# Mutational analysis of a nanobody designed against a Sphingomonas PqqD family protein

The target is a PqqD family protein from Sphingomonas.

Target sequence: MPAAMASIRYVRAKELLEAKLGDELVALDVEGGHCFGFNAVAADIWQLLDRPIAFDALHHALTGQYEVDADECRAELRSCLADLEAQGLVRIVSGDG

Starting nanobody, numbered sequentially along the chain: QVQLVESVGGLVQPGDSLRLSCAASGPTLSISVMAWFRQVPGKEREFVSHIISSGGTNYADSVEGRFTISRDSAKRTVYLQMNTLAPEDTAAYYCAAAHVLIFDGLGPDGYNSWGQGTLVTVSS

Predicted structure:
């Protein structure tokens, strides 16, 4: 039954021109005219979204990279993805593939 | 579910100073910007100031030179030092946060987490 939730994938909704500032990221939406800033953690999440990826795979990548509690990492991911989606930077796609 | 809690505001005289704080808790590691807004009843929330993760700051024209935003070394608490207060500064002050900074987006729609607000009254 949770297969529908497990097949949900997240991916960037826009192509941005990116420049790193240390661990952080500045990115330009040329067509939209907006400039975005991502702190180090948000930048890492953004970079994992270059191709469709399931939530559990995102979670696994981040817990492998950061020493953080698994439940806290889930809360971080859900909070960040919700904001990115609301800003039109991330979209949800079906994982049929 | 980032939680933001503002300090108690106050009633002050024109020319006085007041310092507000906002403590963030919950999933804060990917927060790229924290901000202060203010609201007079019947009007929309007005941008006051923000501080981005790199330490850069921005101010509304109406407060620049009088207000200063800063944050603690752990980056979980932001402050608003309000100097030379005038009756026009009377408002409910709100702390806000977002995971993505929009450099030209000074309006409230760019923020997904908000405090409950705290009242600052400058007597006339």
């Amino acid at each position: 039954m949770p297969a529908a939730m497990a097949s949900i994938r997240y991916v960037r909704a826009k192509e941005l021109l990116e420049a790193k500032l240390g661990d952080e990221l500045v990115a330009l939406d040329v067509e939209g005219g907006h400039c975005f800033g991502f702190n180090a953690v948000a930048a890492d999440i953004w970079q994992l979204l270059d191709r469709p990826i399931a939530f559990d795979a995102l979670h696994h990548a981040l817990t492998g990279q950061y020493e953080v509690d698994a439940d806290e990492c889930r809360a971080e991911l859900r909070s960040c993805l919700a904001d990115l989606e609301a800003q039109g930077l991330v979209r949800i796609v079906s994982g049929d593939g | 579910q980032v939680q933001l809690v503002e300090s108690v505001g106050g009633l002050v005289q024109p020319g006085d100073s007041l310092r507000l704080s906002c403590a963030a808790s919950g999933p804060t590691l990917s927060i790229s910007v924290m901000a202060w807004f203010r609201q007079v009843p019947g009007k929309e929330r007005e941008f006051v100031s923000h501080i981005i993760s790199s330490g850069g700051t921005n101010y509304a024209d109406s407060v620049e030179g009088r207000f200063t935003i800063s944050r603690d070394s752990a980056k979980r608490t932001v402050y608003l030092q309000m100097n030379t207060l005038a009756p026009e500064d009377t408002a409910a002050y709100y702390c806000a946060a977002a995971h993505v900074l929009i450099f030209d987006g000074l309006g409230p729609d760019g923020y997904n987490s908000w405090g409950q607000g705290t009242l600052v009254t400058v007597s006339s």

All structures and binding outcomes described here come from computational prediction, not from measurement.

1. The first round mutates aspartate 104 to valine in the binder's CDR3. The variant's predicted affinity is far lower than that of the starting design, which remains the current lead. Asp104 forms a hydrogen bond with target His34, whereas the valine variant cannot be placed on the target with confidence. Valine has no polar side-chain atoms, so the loss of this bond is a plausible cause.

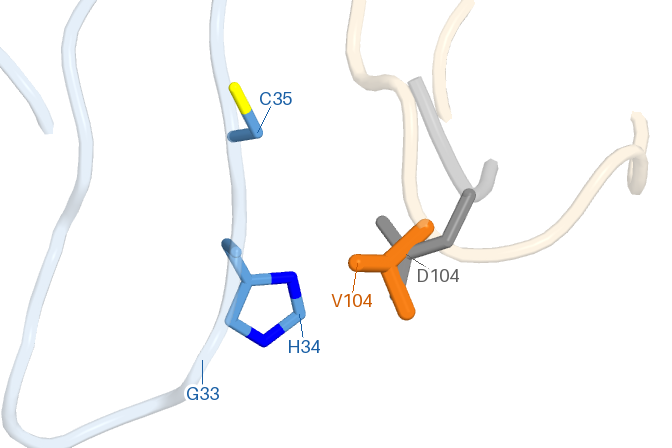
Aspartate 104 to valine near target Gly33, His34 and Cys35, with the old side chain in gray, the new one in orange and target residues in blue. Throughout, dashed lines are the polar contacts of just the one model drawn; the text counts only contacts that most of the models share.

2. Introducing isoleucine 102 to valine, phenylalanine 103 to proline and aspartate 109 to asparagine into CDR3 lowers the predicted affinity, and the set is discarded. Binder residue 102 moves from target Phe36 to Gln87, and Asn109 gains a backbone hydrogen bond to that glutamine. Pro103 lies against target His34, Cys35 and Phe36, but lacks the phenylalanine's contacts with Val26 and Gly37 and its backbone bond to Cys35. This round alone cannot apportion the loss.

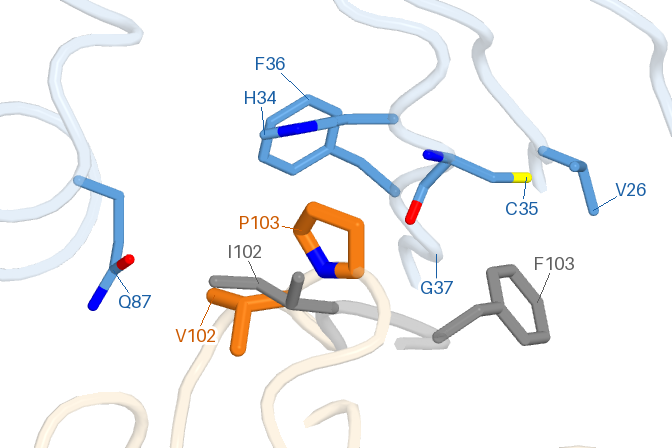
Phenylalanine 103 to proline and isoleucine 102 to valine, with target Val26, His34 to Gly37 and Gln87.

3. With serine 53 to arginine in CDR2, the affinity probably sinks far below that of the current lead. Ser53 hydrogen-bonds to target Glu24 and rests against Asn39. Arginine keeps only the Asn39 contact, and binder Val100 loses touch with target Leu84. Although a salt bridge to Glu24 might seem likely, none forms, which suggests that the site suits a short hydrogen-bond donor better than a long cation.

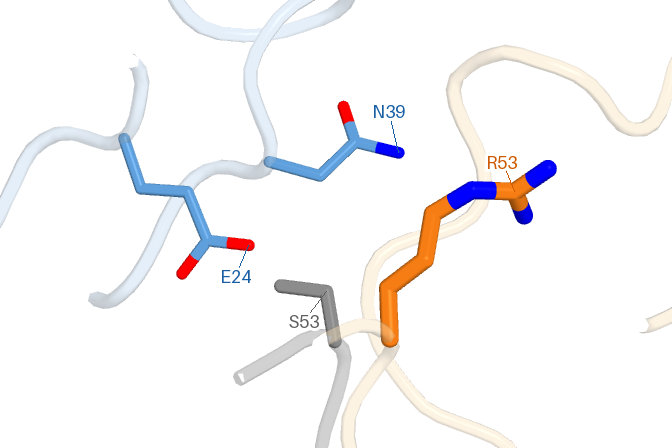
Serine 53 to arginine beside target Glu24 and Asn39.

4. Mutating phenylalanine 103 to proline on its own greatly weakens predicted binding. Phe103 covers target Val26, Cys35, Phe36 and Gly37 and pairs with the backbone of Cys35. Proline retains only a contact with Cys35, and a new backbone bond from binder Ser54 to target Glu24 does not compensate. Lacking both an aromatic ring and an amide hydrogen, proline is probably ill suited to pairing with this target strand, and it may also explain the loss in round 2.

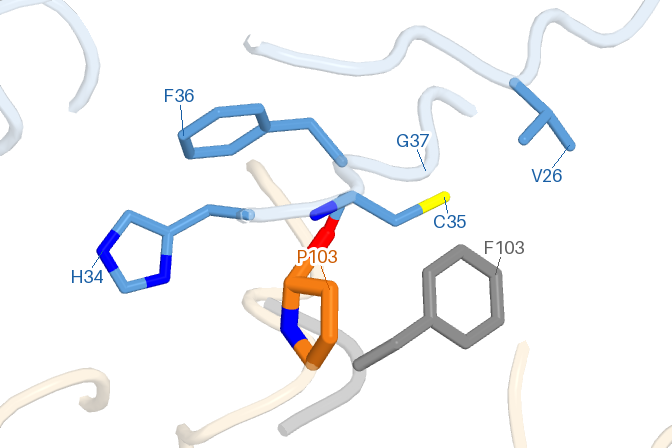
Phenylalanine 103 to proline against target Val26 and His34 to Gly37.

5. The variant combining glycine 26 to leucine, isoleucine 102 to phenylalanine and aspartate 104 to phenylalanine is predicted to bind far less tightly than the current lead. No reliable binding mode emerges. In the lead, Gly26 of CDR1 only grazes target Glu76, Ile102 rests on Phe36 and Asp104 bonds to His34. All three mutations add bulk, and removing the aspartate echoes round 1, but their individual effects are unresolved.

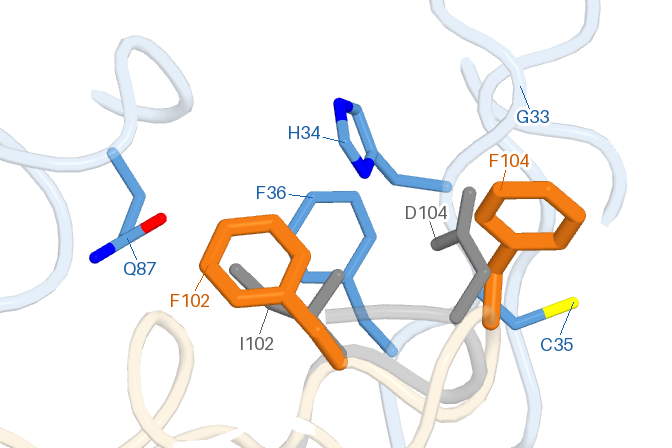
Isoleucine 102 to phenylalanine and aspartate 104 to phenylalanine, with target Gly33 to Phe36 and Gln87.

6. A variant carrying proline 27 to leucine, serine 30 to aspartate and phenylalanine 103 to histidine has a much lower predicted affinity than the current lead. Its position on the target is again uncertain. In the lead, CDR1 residue Pro27 lies on the target helix at Ala75, Glu76 and Ser79, while Ser30 nestles among Val41, Ala42 and Cys80. Aspartate could be repelled by target Glu76, and histidine offers the strand less nonpolar surface, although neither idea is tested separately.

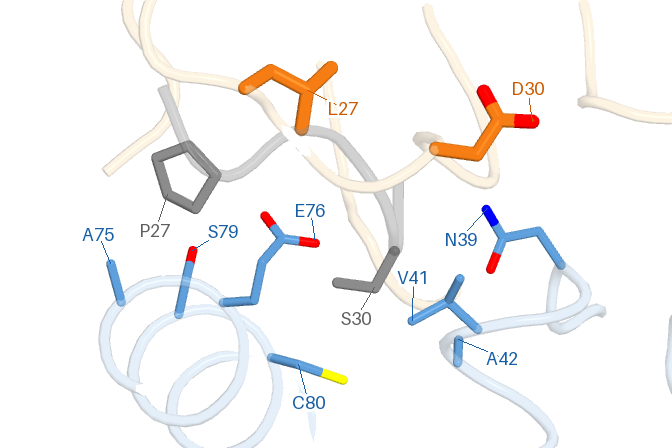
Serine 30 to aspartate and proline 27 to leucine, laid onto the earlier design's pose, with target Asn39, Val41, Ala42, Ala75, Glu76, Ser79 and Cys80.

7. Introducing valine 100 to isoleucine into CDR3 leaves the predicted affinity about the same, so the lead is unchanged. Val100 occupies a hydrophobic patch formed by target Phe36, Phe38, Leu84 and Leu89. Isoleucine keeps the first three partners, loses Leu89 and adds a backbone hydrogen bond to Asp83. The patch appears to accept either branched aliphatic residue without rewarding the extra carbon.

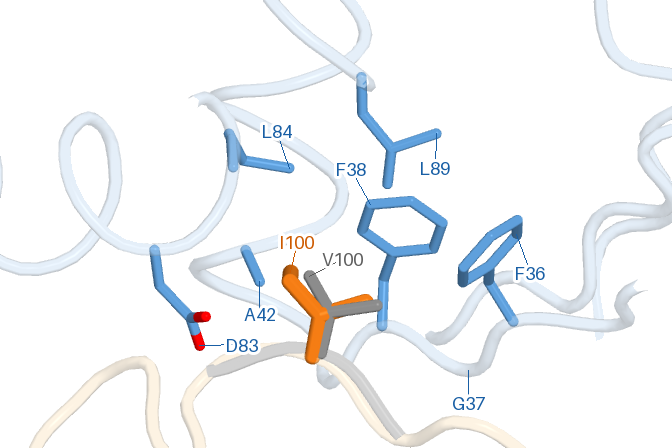
Valine 100 to isoleucine among target Phe36, Gly37, Phe38, Ala42, Asp83, Leu84 and Leu89.

8. With isoleucine 31 to tyrosine in CDR1, the affinity probably stays level with the current lead, and the mutation is not retained. Both residues bond to target Asn39 through their backbone, and tyrosine adds a hydrogen bond to Ser79. Binder Ser53 gains a bond to Asn39 and Ser30 a contact with Glu76. However, binder Pro27 shifts from target Ala75 and Ser79 toward Glu72, and Thr28 loses its backbone bond to Glu76, so gains and losses seem to cancel.

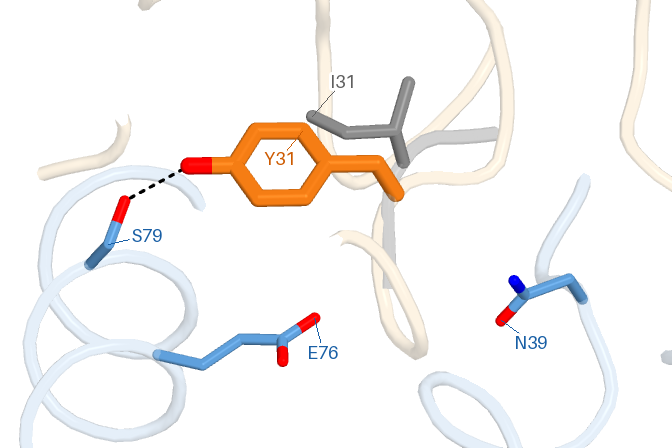
Isoleucine 31 to tyrosine with target Asn39, Glu76 and Ser79.

9. Mutating leucine 29 to arginine in CDR1 improves predicted binding, and the variant becomes the current lead. Arginine preserves the leucine's backbone bonds to target Asn39 and Glu76 and its packing against Glu76, while adding a salt bridge to Glu72. Binder Ser30 also settles against Glu76. A long, positively charged side chain complements this acidic helix, and the new ion pair is the likeliest source of the gain.

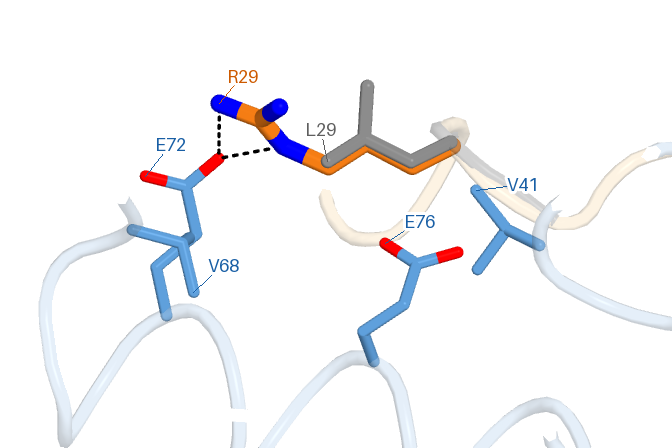
Leucine 29 to arginine with target Val41, Val68, Glu72 and Glu76.

10. The aspartate 104 to serine variant is predicted to bind less tightly than the current lead. In this lead, Asp104 both packs against and hydrogen-bonds to target His34, and also bonds to the backbone of Cys35. Serine keeps only the bond to His34. The penalty is milder than that of valine in round 1, consistent with a hydroxyl doing part of the carboxylate's job.

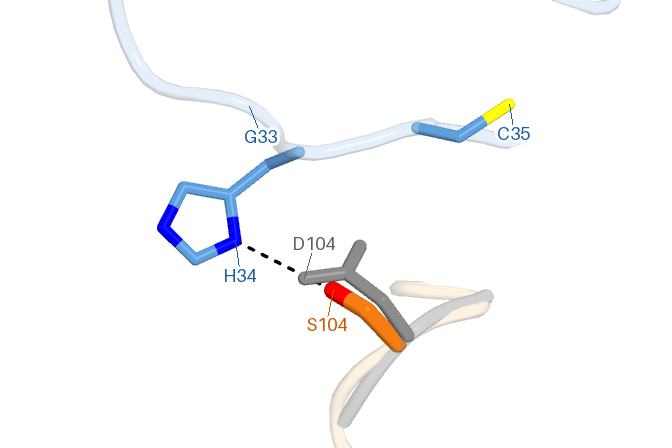
Aspartate 104 to serine near target Gly33, His34 and Cys35.

11. The serine 30 to threonine variant has a far lower predicted affinity than the current lead. Threonine retains both backbone and side-chain hydrogen bonds to target Glu76 and still touches Val41 and Cys80, but no longer packs against Ala42 or Glu76. Elsewhere, binder Asn112 loses a bond to target Asp83 while Val100 gains one. The niche between the target helices is probably too tight for an added methyl group.

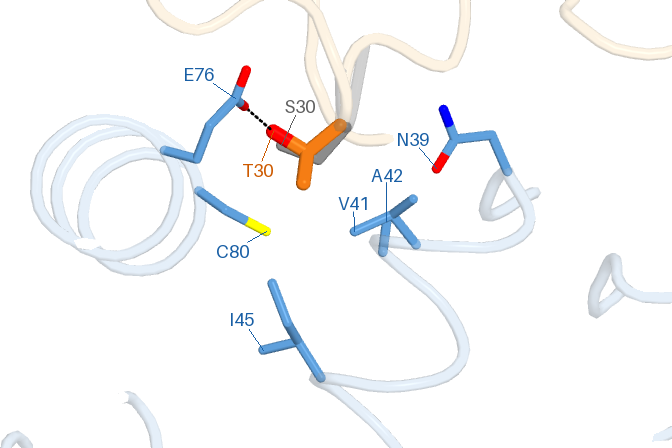
Serine 30 to threonine among target Asn39, Val41, Ala42, Ile45, Glu76 and Cys80.

12. Introducing proline 27 to methionine sharply lowers the predicted affinity. Methionine leaves target Ala75 and Ser79 for Val68 and Glu72, keeping only Glu76. Binder Arg29 moves onto target Val41 and Val68, giving up its salt bridge to Glu72 and its packing on Glu76, and Thr28 loses its backbone bond to Glu76. The compact, rigid proline may hold CDR1 in a shape that lets its neighbors reach their partners.

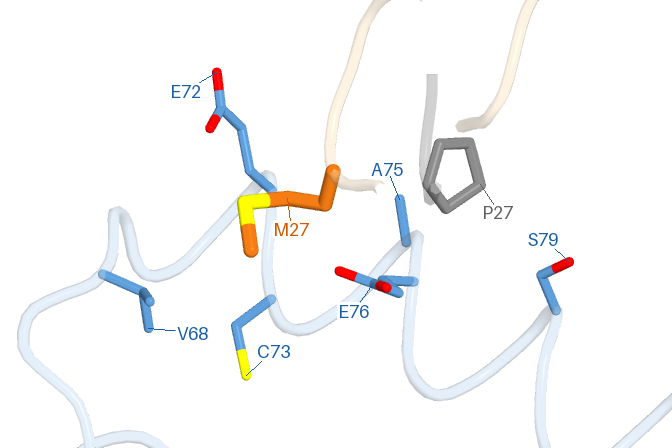
Proline 27 to methionine with target Val68, Glu72, Cys73, Ala75, Glu76 and Ser79.

13. With asparagine 112 to serine in CDR3, the affinity probably rises above that of the current lead, and this variant takes its place. Serine keeps the hydrogen bond to target Asp83 but not the asparagine's packing against it. Binder His99 also loses a bond to Asp83, and Val100 its contact with target Leu89. The contacts do not explain the improvement, though a smaller donor may simply fit more easily.

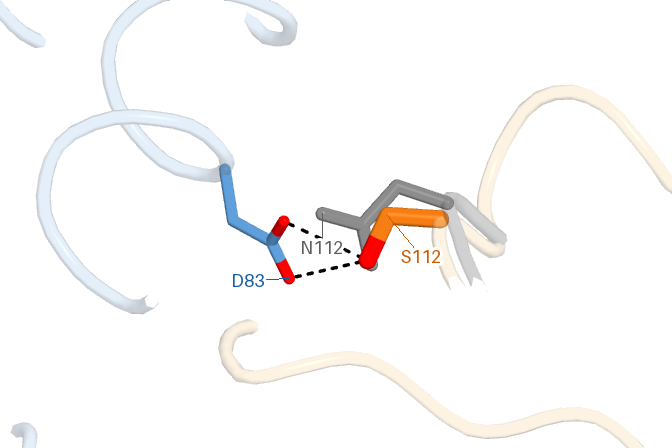
Asparagine 112 to serine beside target Asp83.

14. Mutating isoleucine 102 to valine alone has no appreciable effect on predicted binding, and the lead stands. Both side chains rest on target Phe36 and Gln87, although neighboring binder Phe103 loses its contact with Gly37. The extra carbon of isoleucine seems dispensable, which further implicates the proline in round 2.

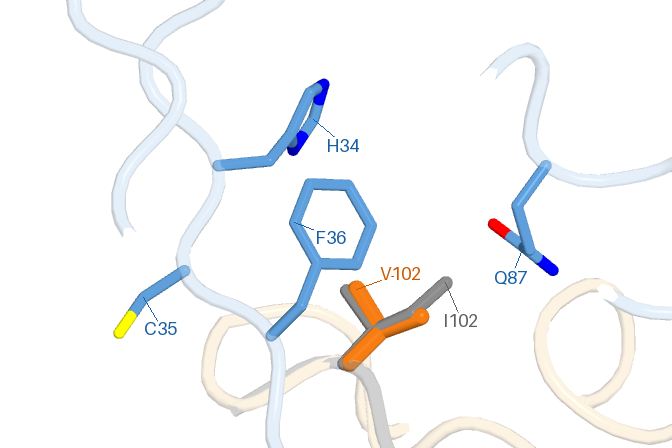
Isoleucine 102 to valine with target His34, Cys35, Phe36 and Gln87.

15. The variant bearing isoleucine 31 to phenylalanine, serine 54 to alanine and serine 112 to phenylalanine is predicted to bind much less tightly than the current lead. It yields no dependable pose. In the lead, Ile31 bonds to target Asn39 through its backbone, Ser54 only brushes Glu24, and Ser112 bonds to Asp83. Since position 31 tolerated an aromatic residue in round 8, the bulky nonpolar ring at 112 is a reasonable but unproven suspect.

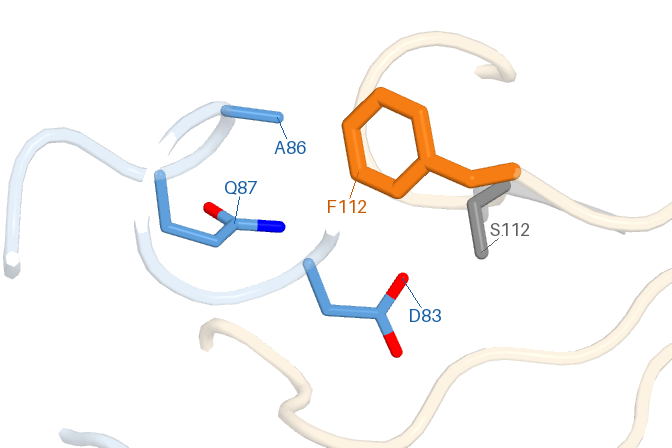
Serine 112 to phenylalanine near target Asp83, Ala86 and Gln87.

16. The histidine 99 to leucine variant has a much lower predicted affinity than the current lead. Leucine preserves this CDR3 position's packing on target Ser79, Cys80 and Asp83 and its backbone bond to Asp83, but cannot hydrogen-bond to Ser79. Binder Ser30 loses its side-chain bond and packing with target Glu76, and Ser53 parts from Asn39, while Val100 gains a backbone bond to Asp83. The imidazole probably supports a polar network that nonpolar bulk cannot sustain.

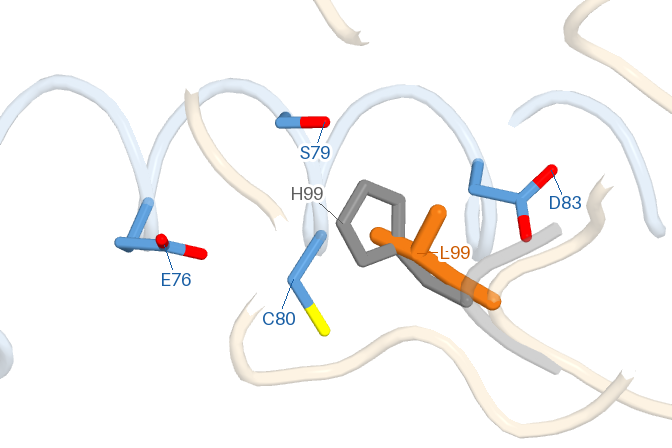
Histidine 99 to leucine with target Glu76, Ser79, Cys80 and Asp83.

17. Introducing arginine 29 to threonine greatly lowers the predicted affinity. The backbone bonds to target Asn39 and Glu76 survive, but threonine touches Val41 in place of Val68 and forms no salt bridge with Glu72. Together with round 9, this suggests that arginine's reach and charge give it the advantage over both leucine and threonine.

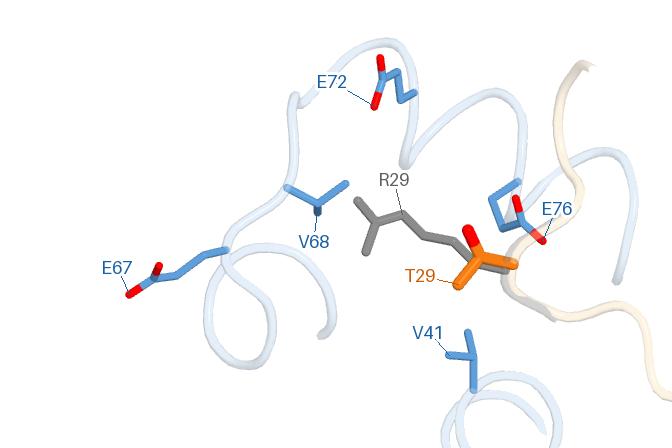
Arginine 29 to threonine with target Val41, Glu67, Val68, Glu72 and Glu76.

18. With serine 30 to glycine, valine 100 to isoleucine and aspartate 104 to glycine, the affinity probably falls far below that of the current lead. Gly30 keeps only a backbone bond to target Glu76, Gly104 makes no stable contact, and binder Ser53 loses Asn39. Ile100 still covers target Phe36, Phe38 and Leu84, though not Gln87. Because that isoleucine was neutral in round 7, one or both glycines are the likelier cause.

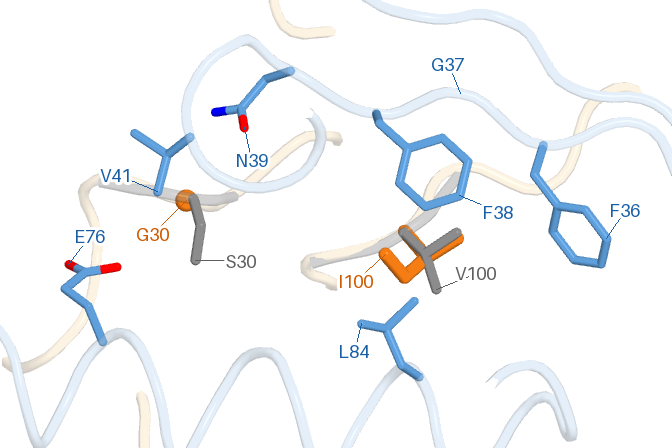
Valine 100 to isoleucine and serine 30 to glycine, with target Phe36 to Asn39, Val41, Glu76 and Leu84.

19. Mutating leucine 101 to phenylalanine, isoleucine 102 to valine and glycine 110 to tyrosine in CDR3 improves predicted binding, and all three enter the current lead. Phe101 preserves the leucine's packing and backbone pairing with target Gly37, which binder Phe103 no longer touches. Val102 keeps target Phe36 but loses Gln87, and Tyr110 only skims His34 and Gln87. As Val102 alone was neutral, one or both aromatic residues may be responsible, but the contacts reveal no clear mechanism.

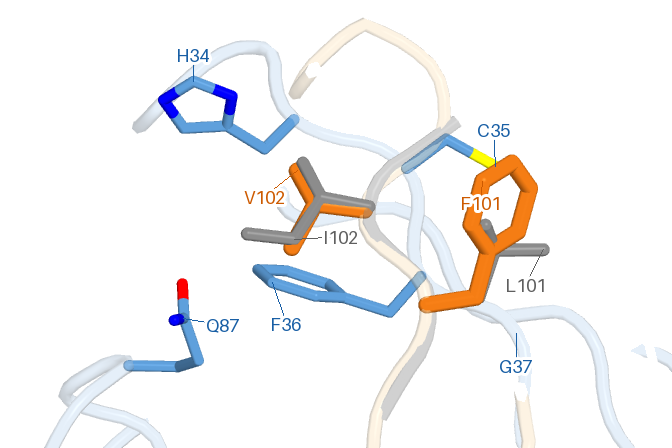
Isoleucine 102 to valine and leucine 101 to phenylalanine, with target His34 to Gly37 and Gln87.

The best design overall is that of round 19, which carries Arg29, Phe101, Val102, Tyr110 and Ser112. Its interface is modelled with confidence, and it is predicted to bind far better than the starting nanobody.

Final sequence: QVQLVESVGGLVQPGDSLRLSCAASGPTRSISVMAWFRQVPGKEREFVSHIISSGGTNYADSVEGRFTISRDSAKRTVYLQMNTLAPEDTAAYYCAAAHVFVFDGLGPDYYSSWGQGTLVTVSS

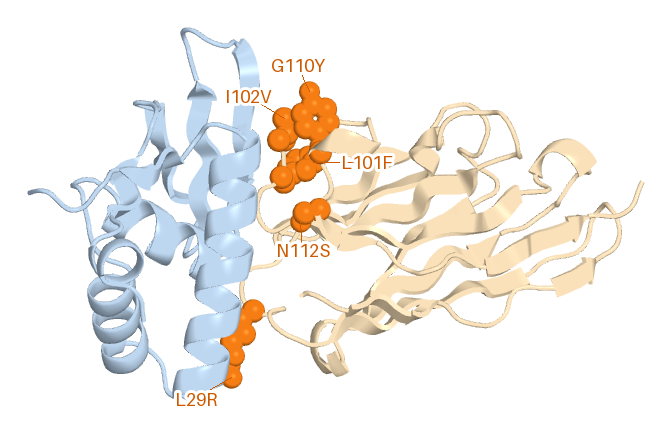
The final complex, with the target in pale blue, the binder in pale orange and the side chains that differ from the start as orange spheres.

The predictions favor a binder that engages both the target's helices and its strand at His34 to Phe38. In CDR1, they favor a compact proline at 27, an arginine at 29 that reaches target Glu72, and a serine at 30 that fits beside target Val41, Ala42 and Cys80 while bonding to Glu76. The backbone of this loop supplies further bonds to target Asn39 and Glu76. In CDR2, a small serine at 53 suits target Glu24.

In CDR3, the predictions favor histidine at 99 for target Ser79, and valine or isoleucine at 100 and 102 for the hydrophobic surface around target Phe36. Binder residues 101 and 103 pair with the backbone of target Gly37 and Cys35, and both are phenylalanine in the best design. Aspartate is preferred at 104 for target His34, and serine at 112 for target Asp83.

The substitutions to avoid, on these predictions, are proline at binder position 103, larger residues at 27, 30 or 53, a short neutral residue at 29, and nonpolar replacements at 99 or 104. An added hydrogen bond or contact does not by itself improve predicted binding, particularly when it comes at the cost of those the loops already make.